The target is the ribosomal protein S18 acetylase RimI-like enzyme from Erwiniaceae.

Target sequence: MTLILREARQSDVSLLSELGVSTYTHHFKQYWTHREELDEFLKQEYSLQVIESSLTDPSAGWYVVETSFPIGFVKVIWRCSIPGTPLQGTLLKKLYLSEGSTGKNYGQLIFDEVAEMAKERGSDFLWLEVLKENTRARRFYERQGMTFIRDNFYNTATQNVTVHVLGMNL

Starting nanobody, numbered sequentially along the chain: QVQLQESGGGLVQPGGSLRLSCAASGSLNDAGFLGWYRQPPGKQREWVATIDIRDNIEYADSVKGRFAISRDNAKNTVYLQMNDLKPEDTAVYYCNAKSIGGESWGQGTQVTVSS

Here is the predicted structure of the unmutated complex.
């Protein structure tokens, strides 16, 4: 099947909200001790209002990943500093595929397209954060040529979260 | 998203000091990073200082030893003490907070260092 990244439009707000909530919940709910914290995170990331506003923000890019139908989405932030460093580049903020679409090399195709879009926009650096416990995703990104930069630390009200920052020159 | 408001900018002579404050509309307890950036005239915004949730602090080389970042979580406020100011420190200074769910920027406060 041909895979494309289509730039999201305001008509996609409900689709992105549904895909965001379902894919995140499927992959990551086990890392959340308290349902209330997960629900608040999902509202902050994927509510209709948040997505509507983000689609008007020229610093962000949202893309629907499609074959014959939507199977996931991508979010990037085009000029984003790695906190605590002088490094700046395109942040691959979100890359999520529905559960039936994994194992088909789609991740690599999407990653290559994101890297190419970043280059076309004049970025010379691509970076992302991956949850420390998600060793499969880290191995995937390392195979694309990304290397470890630093750890970043976040908290929720009840949990300590560590992410690895990975980056690559474009 | 928490709202951020900077204050404390102004005109100062070289060698002088200023203390910038950044008031948050809500709790900063879950912010992974709190930081200061600046945009010099005609240049791109650049990183100045960051304090993370573990109180690890990093500074840009150009301000090391002269600037000090701190925070007061009880007051939901981040500070930047700027000492030994130089003309090249002239910029609009922005406060930034980054949590696992998002990022917030203030509107900026002008700092002008002029003889």
């Amino acid at each position: 099947m041909t895979l494309i990244l289509r730039e999201a439009r305001q008509s996609d707000v409900s689709l992105l909200s549904e895909l965001g909530v379902s894919t995140y919940t499927h992959h990551f709910k086990q890392y959340w001790t308290h349902r209330e914290e997960l629900d608040e995170f999902l509202k902050q990331e994927y509510s209709l209002q948040v997505i509507e506003s983000s689609l008007t923000d020229p610093s962000a890019g949202w893309y629907v990943v499609e074959t014959s139908f939507p199977i996931g989405f991508v979010k990037v932030i085009w000029r984003c500093s790695i906190p605590g460093t002088p490094l700046q580049g395109t942040l691959l903020k979100k890359l999520y595929l529905s559960e039936g679409s994994t194992g088909k090399n789609y991740g690599q195709l999407i990653f290559d397209e994101v890297a190419e879009m970043a280059k076309e926009r004049g970025s010379d650096f691509l970076w992302l954060e991956v949850l420390k416990e998600n060793t499969r995703a880290r191995r995937f990104y390392e195979r694309q040529g990304m290397t470890f930069i630093r750890d970043n630390f976040y908290n929720t009200a009840t949990q300590n979260v560590t992410v690895h920052v990975l980056g690559m020159n474009l | 998203q928490v709202q951020l408001q900077e204050s404390g900018g102004g005109l100062v002579q070289p060698g002088g000091s200023l203390r910038l404050s950044c008031a948050a509309s809500g709790s900063l307890n879950d912010a992974g990073f709190l930081g200061w950036y600046r945009q010099p005239p005609g240049k791109q915004r650049e990183w100045v200082a960051t304090i993370d949730i573990r109180d690890n602090i990093e500074y840009a080389d150009s301000v090391k030893g002269r600037f000090a970042i701190s925070r007061d979580n009880a007051k939901n406020t981040v500070y930047l003490q700027m000492n030994d100011l130089k003309p090249e420190d002239t910029a609009v200074y922005y406060c930034n907070a980054k949590s696992i769910g998002g990022e917030s920027w203030g509107q900026g406060t002008q700092v002008t260092v002029s003889s």

All the structures and binding outcomes described here come from computation, not from measurement.

## Mutant 1: I100T

With I100T, predicted binding drops sharply. The binder's Ile100, in CDR3, rests against a hydrophobic patch formed by the target's Phe41, Tyr154 and Val161. Threonine is smaller and carries a hydroxyl group, which probably suits that greasy surface poorly, though the mutant cannot be placed on the target reliably enough to read its contacts. The starting design remains the parent sequence, the best so far and the base for the next mutation.

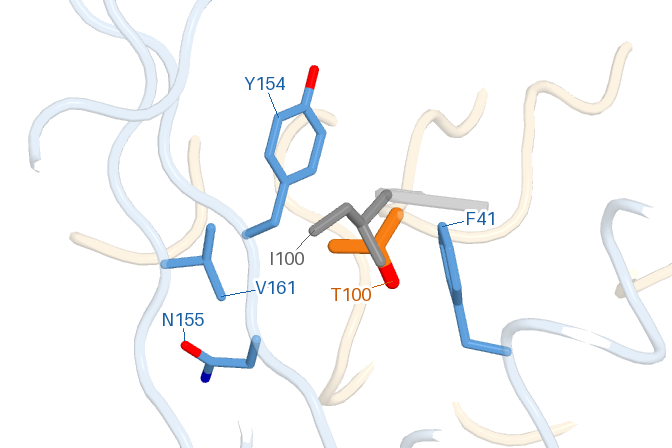
I100T, with the old side chain in gray, the new one in orange, and the target's Phe41, Tyr154, Asn155 and Val161 in blue. These views use one predicted model apiece and draw its polar contacts as dashes; the text counts only contacts that most of the models share.

## Mutant 2: I100L

If I100L is engineered into this binder, the target is predicted to find it a tighter partner. Leucine keeps isoleucine's contacts with the target's Phe41, Tyr154 and Val161, and also reaches Trp32. The two side chains are the same size and both nonpolar, so the gain likely comes from shape: leucine branches one carbon farther from the backbone. I100L joins the parent sequence.

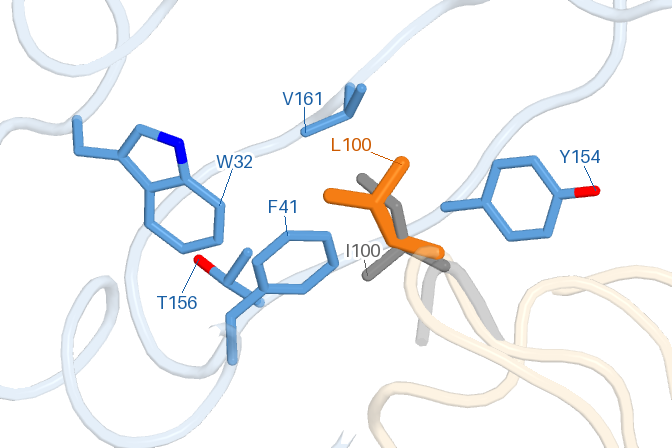
I100L among the target's Trp32, Phe41, Tyr154, Thr156 and Val161.

## Mutant 3: G101H

Put G101H on the binder, and modelled affinity rises above that of the parent sequence. Gly101, the next residue in CDR3, only grazes the target's Phe41 and Glu45. Histidine lies against Phe41, Gln44 and Glu45 in a helical part of the target and forms hydrogen bonds with Gln44 and Glu45. A ring that is both aromatic and polar seems well matched to this mixed surface.

Meanwhile, the binder's Leu100 lets go of the target's Trp32 and gains a backbone hydrogen bond to the target's Lys93. G101H is carried forward alongside I100L.

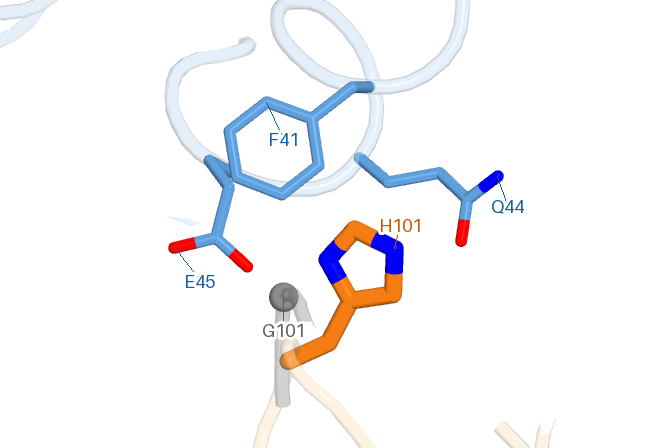
G101H beside the target's Phe41, Gln44 and Glu45.

## Mutant 4: A31I

What happens to predicted binding with A31I is that it stays about where it was. Ala31, in the binder's CDR1, has no lasting contact with the target, and neither does the isoleucine that replaces it. The added hydrophobic bulk apparently finds nothing to lean on, and the mutation is not kept.

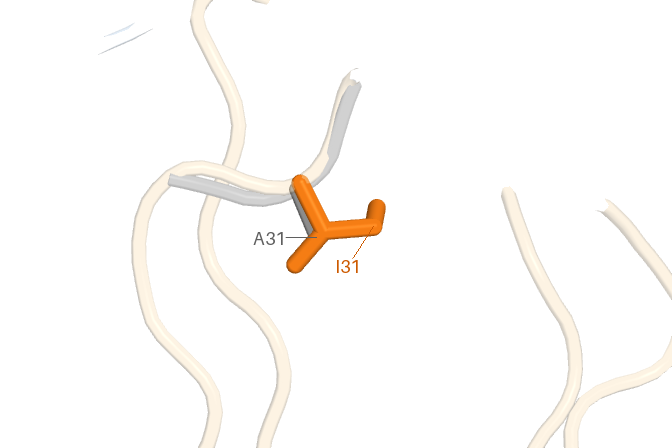
A31I, with no target residue near enough to be drawn.

## Mutant 5: R54A

If R54A is built in, the target is expected to find the binder a looser partner. Arg54, in CDR2, lies against the target's Phe153, while alanine makes no consistent contact. Arginine has a long stem and a flat, charged tip that both pair well with aromatic rings, so losing that pairing is the likely cost. The binder's Leu100 picks up contact with the target's Val161 in this mutant, but that evidently does not compensate. Arg54 stays.

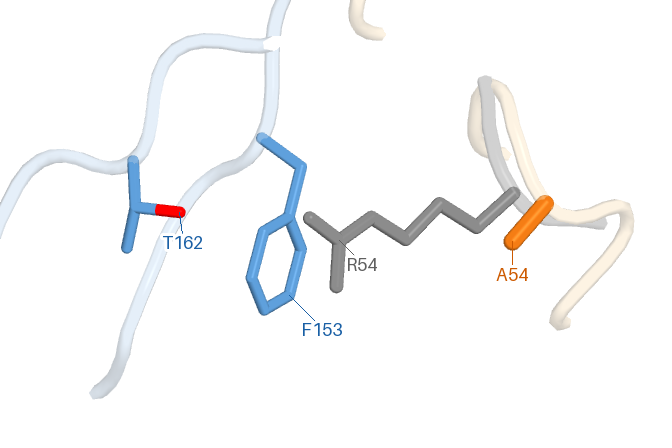
R54A near the target's Phe153 and Thr162.

## Mutant 6: D30G

With D30G on the binder, computed affinity roughly matches that of the parent sequence. Asp30, in CDR1, only brushes the target's Asn155, and glycine loses even that. The acidic side chain seems to contribute little here, but removing it brings no clear benefit, so the parent sequence is unchanged.

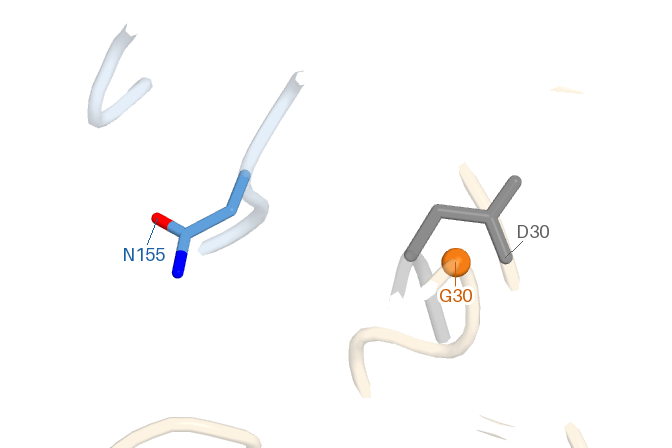
D30G next to the target's Asn155.

## Mutant 7: R54G

Predicted binding goes down with R54G. As with alanine, the contact between binder position 54 and the target's Phe153 disappears, while the binder's Leu100 gains contact with the target's Val161. Glycine also makes a loop more flexible, but the similar result with alanine points to the missing arginine side chain as the simpler explanation. The mutation is dropped.

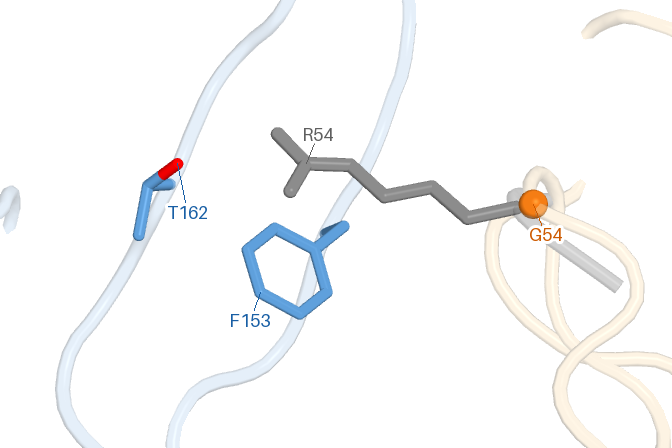
R54G with the target's Phe153 and Thr162.

## Mutant 8: F33V

Engineer F33V into the binder, and the target is predicted to find it much the same partner. Phe33, in CDR1, touches the target's Pro83, Asn152 and Tyr154, whereas the smaller valine reaches only Pro83. The lost contacts might suggest a penalty, yet no clear one appears. Perhaps a nonpolar group against Pro83 is most of what this position needs. The parent sequence keeps Phe33.

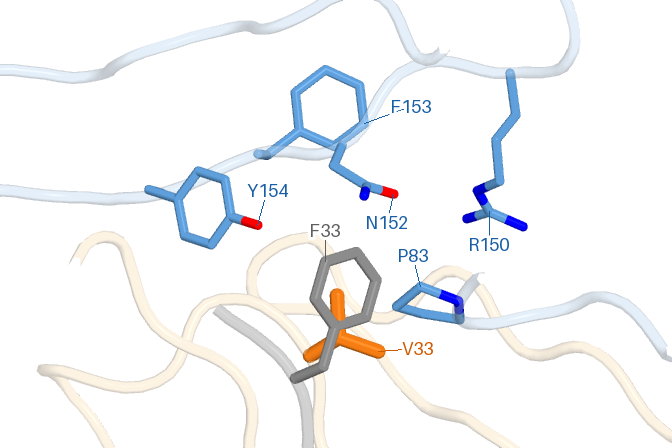
F33V alongside the target's Pro83, Arg150, Asn152, Phe153 and Tyr154.

## Mutant 9: L100V

Place L100V on the binder, and modelled affinity falls below that of the parent sequence. In this comparison, Leu100 sits against the target's Tyr154 and makes its backbone hydrogen bond to Lys93. Valine preserves both interactions and also touches the target's Phe41, so the contacts do not explain the loss.

Shape may be the answer. Valine, isoleucine and threonine all branch at the first side-chain carbon, and all fare worse than leucine at this CDR3 position. Leu100 is retained.

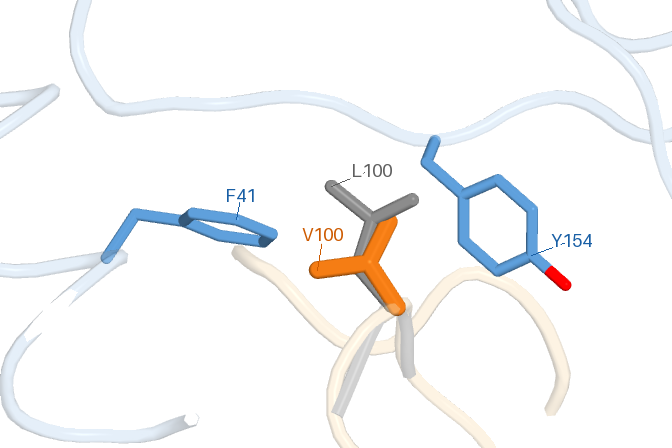
L100V against the target's Phe41 and Tyr154.

## Mutant 10: D52R

What D52R does to predicted binding is send it steeply down. Asp52, in the binder's CDR2, makes only glancing contact with the target's Phe153, and the arginine mutant has no trustworthy bound arrangement to compare. The mutation both reverses the charge and adds bulk, either of which could disturb the loop or its approach to the target. It is not kept.

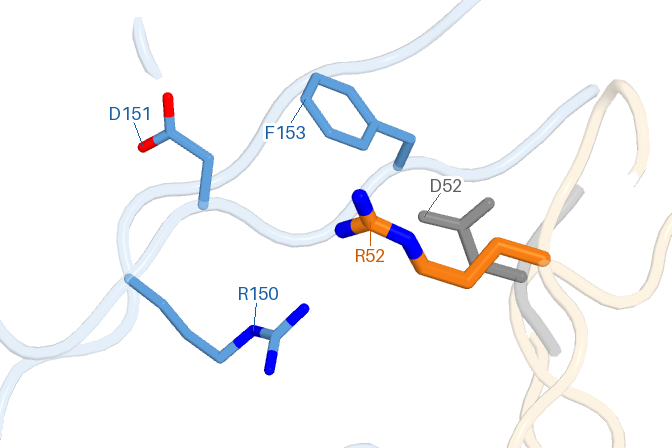
D52R near the target's Arg150, Asp151 and Phe153.

## Mutant 11: S99A

If the binder carries S99A, the target is expected to hold it more loosely. At this CDR3 position, serine and alanine alike only skim the target's Tyr154. The differences show up in the neighbours: the binder's Leu100 loses its backbone hydrogen bond to the target's Lys93, and His101 loses its hydrogen bond to the target's Glu45. This suggests that the serine hydroxyl helps hold the loop in a shape that allows those bonds. Ser99 stays.

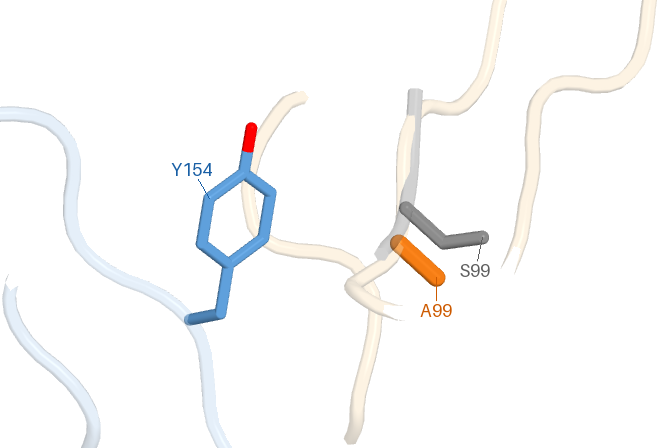
S99A beside the target's Tyr154.

## Mutant 12: D52F

With D52F on the binder, computed affinity lands far below that of the parent sequence. An aromatic ring might seem a way to build on Asp52's faint contact with the target's Phe153, but no dependable complex emerges. Phenylalanine is neutral, so arginine's positive charge cannot be the whole problem at this position. Both replacements are large and both remove a carboxylate, and these mutants cannot separate the two effects. Asp52 is retained.

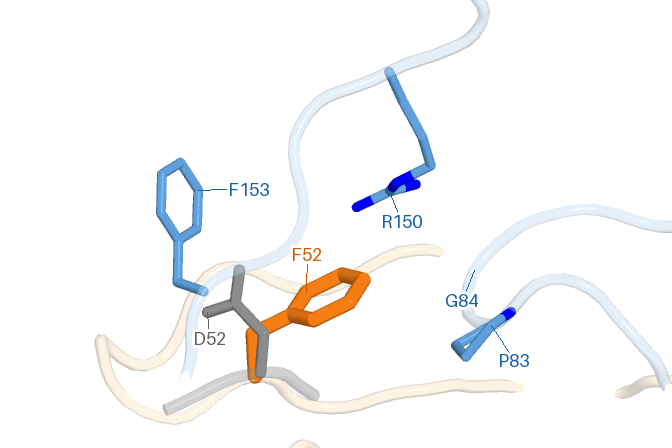
D52F laid onto the parent sequence's pose, with the target's Pro83, Gly84, Arg150 and Phe153.

## Mutant 13: R54I

Predicted binding falls a long way with R54I. Arg54 leans on the target's Phe153 in the parent sequence, but the mutant's placement is too uncertain to say what isoleucine touches. A hydrophobic side chain is apparently not enough here. Isoleucine lacks arginine's reach and charge, and its branching close to the backbone may also strain CDR2, which could be why it costs more than alanine or glycine. The mutation is discarded.

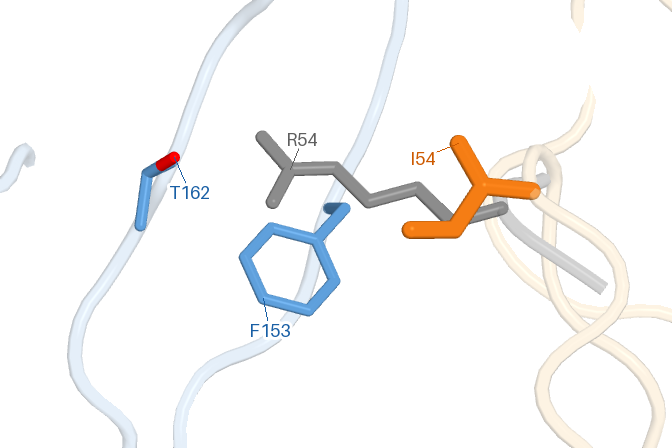
R54I superimposed on the parent sequence's pose, near the target's Phe153 and Thr162.

## Mutant 14: N56D

If N56D is introduced, the target is predicted to find the binder a far looser partner. Asn56, also in CDR2, hardly meets the target's Phe153, and the mutant yields no reliable binding geometry, so the contacts leave the size of the drop unexplained. Aspartate has nearly the same shape as asparagine, which casts suspicion on the new negative charge or the lost hydrogen-bond donor. Asn56 stays.

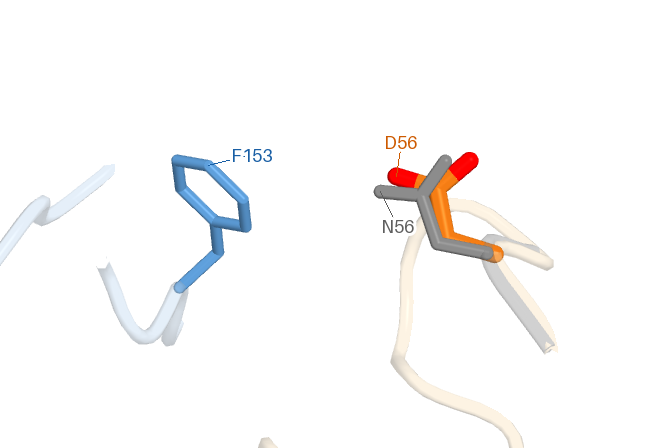
N56D overlaid on the parent sequence's pose, beside the target's Phe153.

## Mutant 15: N29F

Put N29F on the binder, and modelled affinity increases over the parent sequence. Asn29, in CDR1, lightly brushes the target's Asn155, while phenylalanine has no persistent target contact at all.

The new contacts appear elsewhere. The backbone of the binder's Asp30 now hydrogen-bonds to the target's Asn155, and Ala31 forms a backbone-to-backbone hydrogen bond with the same residue. The binder's Leu100 also settles against the target's Val161. Phenylalanine probably acts indirectly, favoring a CDR1 shape that presents its backbone to the target. N29F is kept.

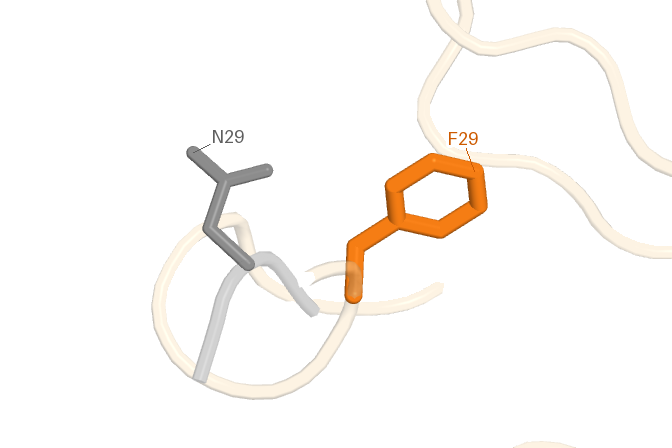
N29F, with no target residue close enough to appear.

## The final design

The best design combines N29F/I100L/G101H. It is predicted to bind far better than the starting nanobody, and its interface is modelled with confidence.

Final sequence: QVQLQESGGGLVQPGGSLRLSCAASGSLFDAGFLGWYRQPPGKQREWVATIDIRDNIEYADSVKGRFAISRDNAKNTVYLQMNDLKPEDTAVYYCNAKSLHGESWGQGTQVTVSS

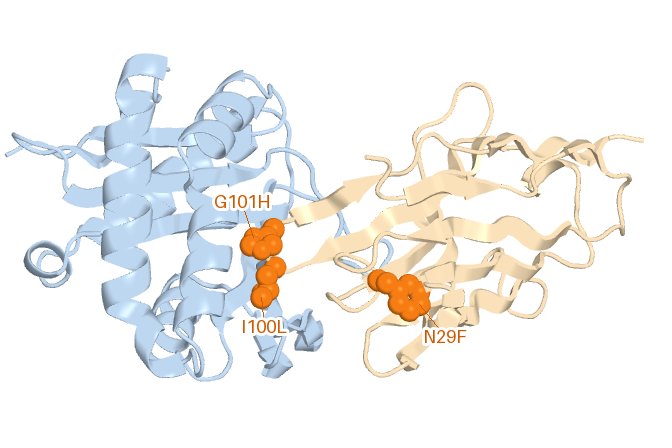
The whole final complex, with the target in pale blue, the binder in pale orange, and the N29F/I100L/G101H side chains as orange spheres.

## What this target wants from a binder

In CDR3, the predictions favor leucine at binder position 100 for the target's hydrophobic Phe41, Tyr154 and Val161, and histidine at 101 to meet the target's Phe41 while hydrogen-bonding to its Gln44 and Glu45. Serine at 99 appears to support both. In CDR2, they favor a long arginine at 54 against the target's Phe153, along with a small, acidic Asp52 and a neutral, polar Asn56, even though those two scarcely touch the target.

CDR1 looks more forgiving, with the changes tried at 30, 31 and 33 making little difference. Phenylalanine is favored at 29, seemingly because it helps the neighbouring backbone bond to the target's Asn155. The modelled interface also includes the binder's Ile53 against target residues 153 to 155, and its framework Tyr37, Gln44 and Trp47 along the target loop from Arg79 to Pro86, joined there by the binder's Thr50, Glu58 and Lys98. None of these was mutated, so their preferences remain untested.

The predictions argue against threonine or valine at binder position 100, alanine at 99, bulky replacements at 52, shorter nonpolar residues at 54 and aspartate at 56. CDR2 calls for the most caution, since every mutation tried there lowers predicted binding.